# Substitutions in a nanobody directed at a GreA/GreB C-terminal domain

The binder covers a surface of the target made of several strands, two short helical stretches and the loops between them, where nonpolar side chains lie among acidic residues and arginines. The target is a transcription elongation factor GreA/GreB C-terminal domain-containing protein from a Chloroflexota bacterium, and the binder is a 124-residue nanobody. All structures and binding changes here come from a model's predictions, not from measurement.

Target sequence: MTTIVCDRDTVKVGSRVRVLFSDGEEEYTIVGVEDADAVSRRISMESPLAVALLGHGAGEQVKVRAPGGLRAVTILDIASIY

Starting nanobody: QVQLVESGGGLVQPGGSLRLSCAASGFTGSIGAVAWFRQAPGKEREGVSWLDLIFRETTYVDSVKDRFTISRHNANNTVYLQMNMLKPEDTAIYYCAAQGFSSDDYDLSAFAYWGQGTQVTVSS

Numbering is sequential along each chain and follows no antibody scheme. At the start, the binder's CDR2 loop lies against target strand residues including F21, Y28, R41 and V64, while its CDR3 loop reaches target A36, S44, P48 and the stretch from R65 to P67. Each variant is made from the running best and compared with it.

## I54S

I54S, in CDR2, is predicted to be damaging. The original isoleucine packs against target Y28, I43 and L49 and makes backbone hydrogen bonds to Y28 and R41. The model cannot place the serine variant with confidence. A small polar side chain probably leaves this nonpolar patch poorly covered.

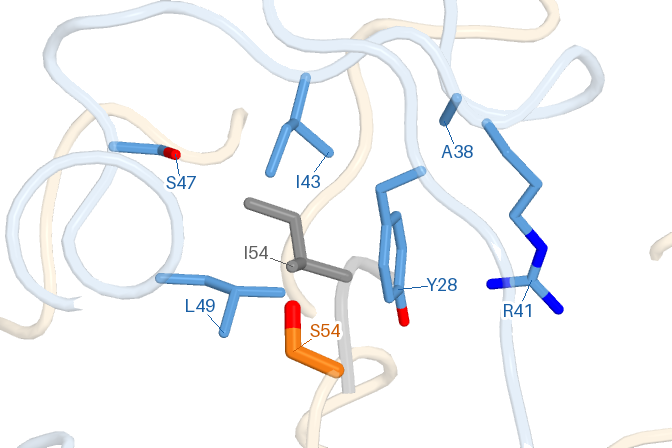
I54S beside target Y28, R41, I43 and L49, with the old side chain gray, the new one orange and target residues blue, as in all close-ups. Throughout, dashed lines are the polar contacts of just the one model drawn; the text follows the consensus of the predictions, so the two can differ.

## I54Y

I54Y is also computed to be unfavorable, and it gives no reliable bound structure. Tyrosine may be too bulky for the space among target Y28, I43 and L49. With both a smaller and a larger polar replacement faring worse, the site appears to suit a medium-sized aliphatic side chain.

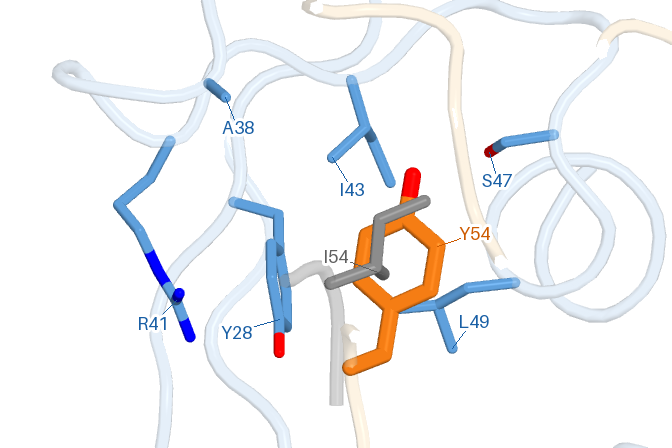
I54Y with target Y28, R41, I43 and L49.

## S102R and Y106K

S102R with Y106K, both in CDR3, gives a predicted loss. Binder S102 only grazes target E46, whereas binder Y106 rests on target A66 and P67. The variant's placement is uncertain. Losing an aromatic ring against proline could be costly, as could adding two positive charges near target R65, but the effects cannot be separated.

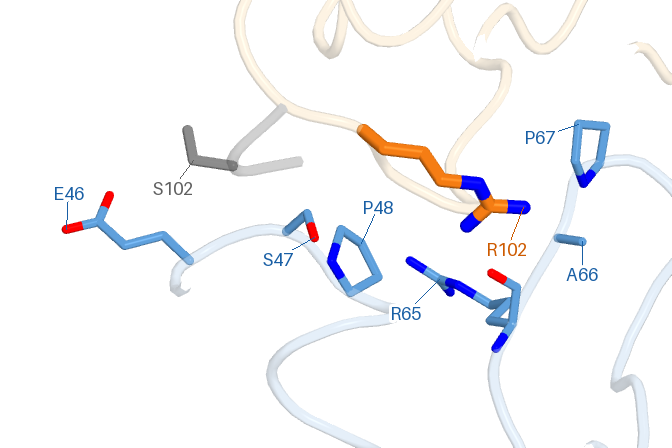
S102R, laid onto the earlier design's pose, with target E46, S47, P48 and R65.

## D104P and D105M

The variant carrying D104P and D105M is less likely to bind, by the model, and has no dependable docked position. In the starting design, binder D104 lies against target P48 and R65, and binder D105 makes no consistent contact. The pair removes two negative charges and restricts the CDR3 backbone with a proline, either of which might matter.

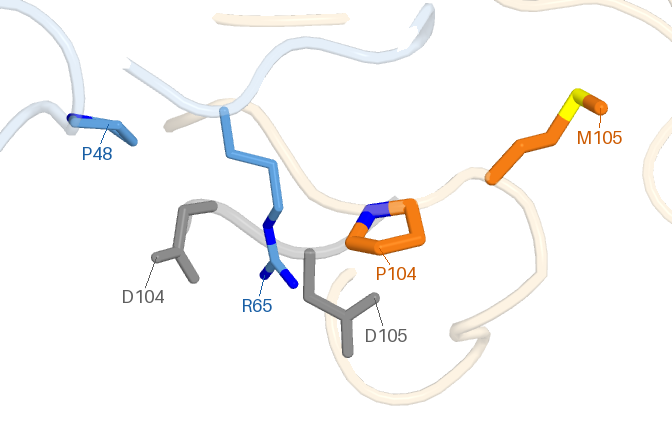
D104P and D105M, laid onto the earlier design's pose, with target P48 and R65.

## E57D and D104A

Together, E57D and D104A are computed to be unfavorable. Binder E57 forms a salt bridge with target R71 and a hydrogen bond to the backbone of target G68. Aspartate keeps the charge but may be too short to reach both, while alanine at binder position 104 offers less to target P48 and R65. No trustworthy complex emerges to distinguish these explanations.

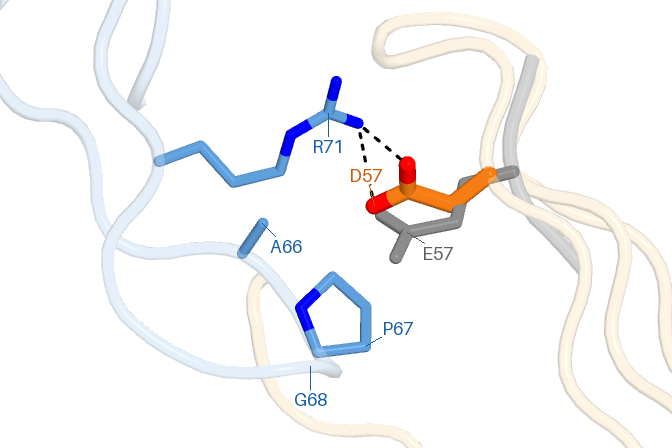
E57D with target A66, P67, G68 and R71.

## G29W and R56Q

Combining G29W in CDR1 with R56Q in CDR2 is predicted to be damaging, and the binding arrangement is left unresolved. Binder G29 skims target A36, D37 and A38, where tryptophan may not fit. Binder R56 forms a salt bridge with target E26, although it also lies against the like-charged target R41. Glutamine would remove both the attraction and the repulsion. The starting design remains the running best.

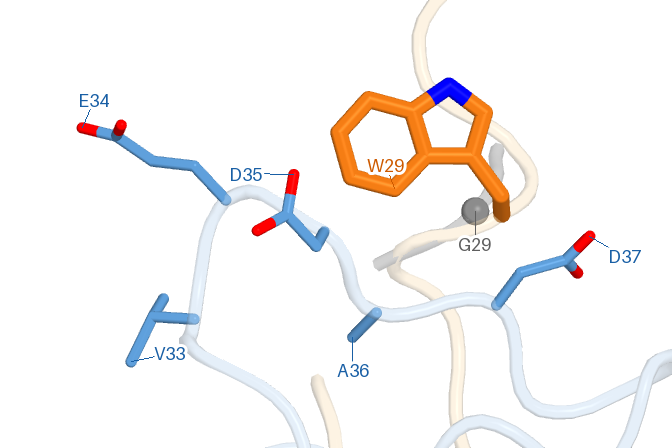
G29W, laid onto the earlier design's pose, with target E34, D35, A36 and D37.

## S102D and A110S

S102D with A110S yields a predicted gain. Binder position 102 trades a faint contact with target E46 for an equally faint one with target P48, and position 110, also in CDR3, has no lasting contact before or after. The contacts do not explain the result. Both substitutions are carried into the new running best.

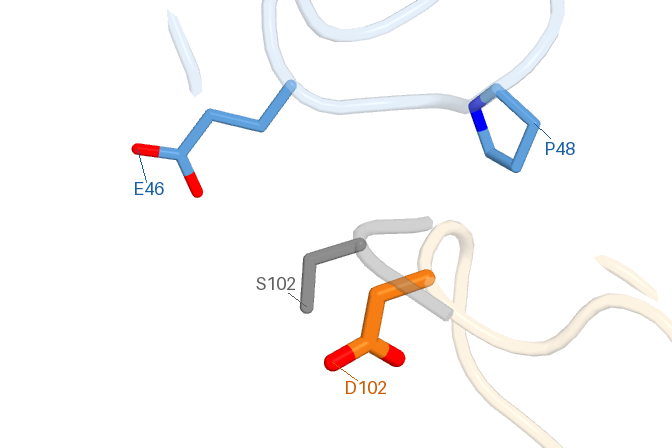
S102D with target E46 and P48.

## G29A and A33R

The CDR1 pair G29A and A33R is computed to be unfavorable. The new alanine packs against target D37, where glycine made only light contact, and the arginine brushes target P67 from a position that had no steady partner. Elsewhere, binder D104 loses its packing on target R65. The added bulk may shift the loops, though neither substitution can be singled out.

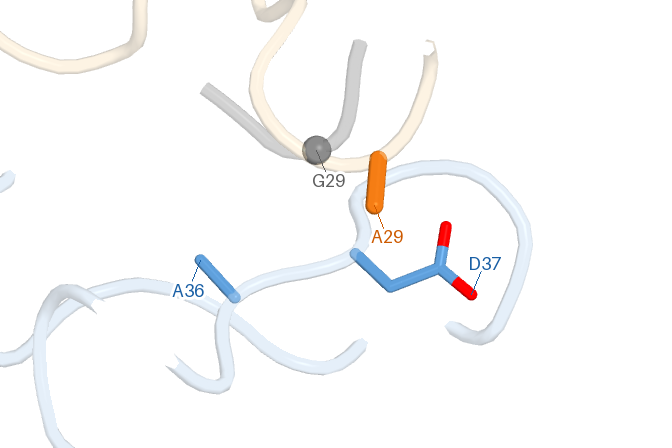
G29A with target A36 and D37.

## F27Y and G29P

F27Y and G29P are predicted to be tolerated, with about no change in binding. Binder F27 had glancing contacts with target E34 and A36, and binder G29 with target A36 to A38. Neither replacement keeps a steady contact, which suggests that these light CDR1 contacts contribute little in this design. The pair is not carried forward.

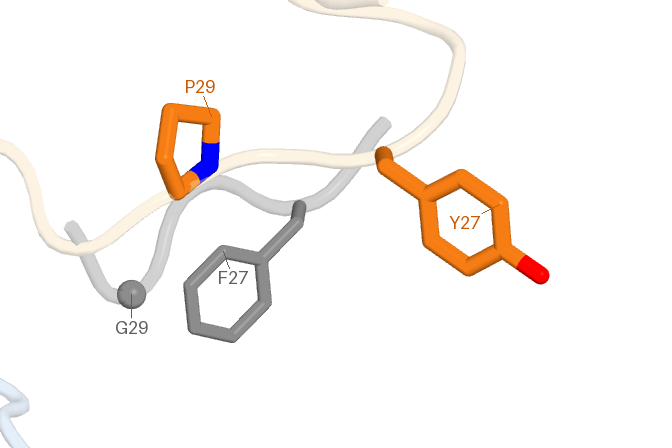
G29P and F27Y, with the old binder laid onto the new pose and no target residue close enough to draw.

## D52S and D102T

D52S with D102T is predicted to be advantageous. In the running best, binder D52 in CDR2 only grazes target P67, whereas serine packs against it. Threonine at binder position 102 stays peripheral, lightly touching target E46 and P48.

Neighboring contacts change too. Binder F55 gains packing on target R65, binder T59 on target P67, and binder E57 recovers its hydrogen bond to target G68, while binder R72 leaves target V39. A small neutral residue may let CDR2 settle closer to the target's proline loop, although the pairing leaves the credit open. This variant becomes the running best.

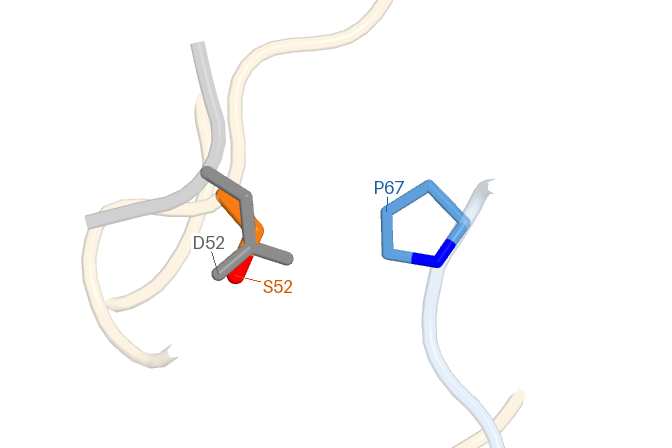
D52S with target P67.

## Y106H

Y106H brings a predicted loss. Tyrosine covers target A66 and P67, but histidine keeps only P67. Binder F55 gains contact with target P67 and loses R65, binder T59 leaves P67, and the hydrogen bond from binder E57 to target G68 disappears. As this is the only substitution, the larger ring appears to help hold both binder loops against this part of the target.

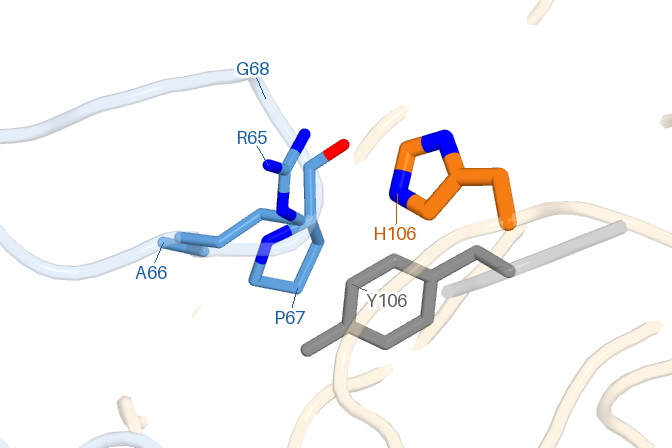
Y106H with target R65, A66, P67 and G68.

## F55Y and T102I

For F55Y with T102I, the predicted loss is large, and the model settles on no convincing complex. Binder F55 packs among target F21, L49, V64, R65 and A66, a mostly nonpolar site where a tyrosine hydroxyl may find neither room nor a partner. Isoleucine also replaces the polar binder T102 at the edge of target E46 and P48, and may share the cost.

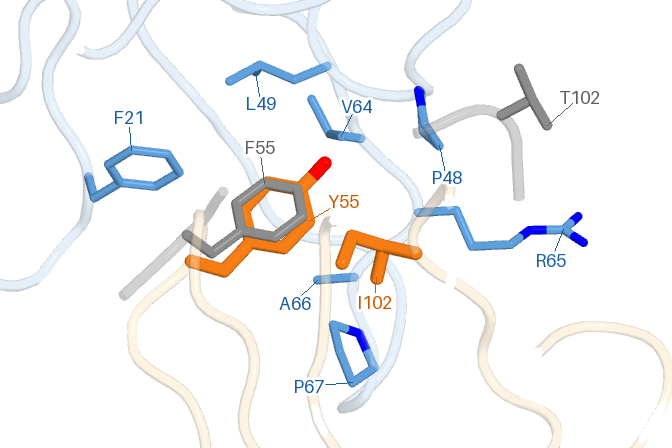
F55Y and T102I with target F21, P48, L49, V64 and A66.

## L53F and S103P

L53F and S103P together are computed to be strongly unfavorable. Binder position 53 keeps its backbone hydrogen bond to target R41, and binder position 103 keeps its slight contact with target P48, so the contacts leave the loss unexplained. A bulkier residue in CDR2 or a stiffer CDR3 backbone could strain the loops.

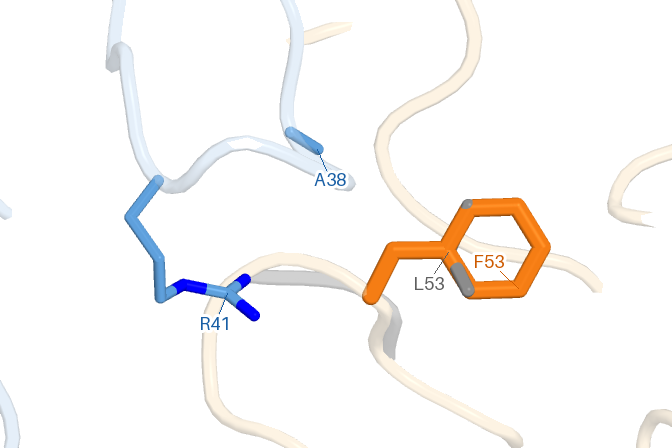
L53F with target A38 and R41.

## R56G and T102L

With R56G and T102L, the binder is far less likely to bind, by the model, and cannot be positioned reliably. Glycine removes the side chain that pairs with target E26 and packs on target R41, and it may loosen CDR2. Leucine puts a larger nonpolar group near target E46 and P48. Both variants lacking binder R56 fare worse, but each carries a second substitution.

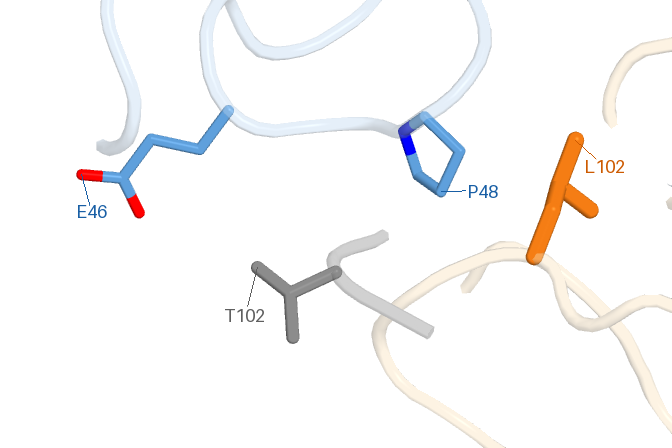
T102L, laid onto the earlier design's pose, with target E46 and P48.

## F55D and F101H

F55D with F101H is predicted to be severely damaging, with no well-defined bound state. Aspartate would bring a charge into the nonpolar site around target F21, L49 and V64. Histidine makes binder position 101 more polar, where phenylalanine in CDR3 packs on target A36, D37, A38, I43, S44 and S47. Burying a charge is a plausible cause, but neither substitution is tested alone.

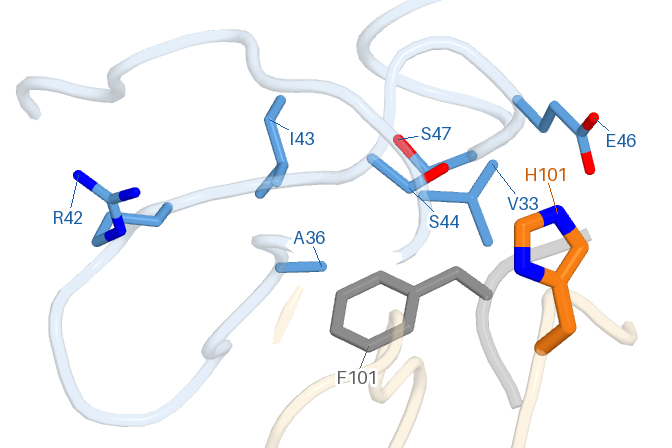
F101H with target A36, I43, S44 and S47.

## F101M

F101M is computed to be favorable. Methionine keeps the packing on target A36, D37, A38, I43 and S44 and gives up S47. Binder G29 gains a backbone-to-backbone hydrogen bond with target A38, while binder F55 loses contact with target R65. A flexible nonpolar chain may fit this surface more easily than a rigid ring and let CDR1 approach. The substitution is carried forward.

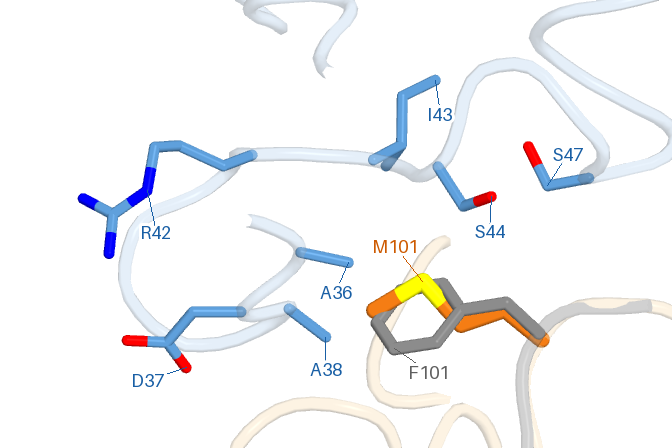
F101M with target A36, D37, A38, I43 and S44.

## The resulting design and the target's preferences

The overall best design differs from the start by D52S, F101M, S102T and A110S. Its interface is modelled with confidence, and its predicted binding is far better than that of the starting nanobody.

Final nanobody: QVQLVESGGGLVQPGGSLRLSCAASGFTGSIGAVAWFRQAPGKEREGVSWLSLIFRETTYVDSVKDRFTISRHNANNTVYLQMNMLKPEDTAIYYCAAQGMTSDDYDLSSFAYWGQGTQVTVSS

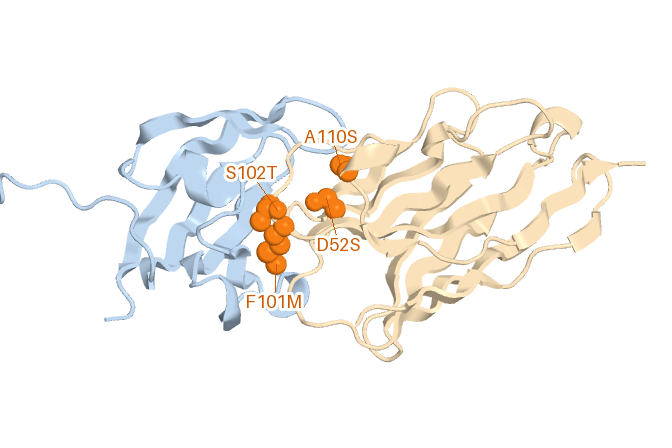
The whole final complex, with the target pale blue, the binder pale orange and the side chains that differ from the start as orange spheres.

The predictions favor a nonpolar center supplied by binder positions 54, 55 and 101. These take isoleucine near target Y28 and I43, phenylalanine among target F21, L49, V64 and A66, and methionine between the target's A36 to A38 stretch and I43. The backbone at binder positions 53 and 54 adds hydrogen bonds to target R41 and Y28, and binder G29 adds one to target A38.

The target's P67 loop appears to prefer close, uncharged packing, provided by binder Y106 along with W50, S52 and T59. Around the center, the favored designs keep binder R56 paired with target E26, binder E57 with target R71, and binder D104 against target P48. Small polar residues accompany both predicted gains involving binder position 102.

Single substitutions argue against serine or tyrosine at binder position 54 and histidine at 106. With less certainty, because the evidence comes from pairs, the predictions also disfavor polar groups at 55, removing or shortening the charged side chains at 56 and 57, large residues at 102, and proline at 103 or 104.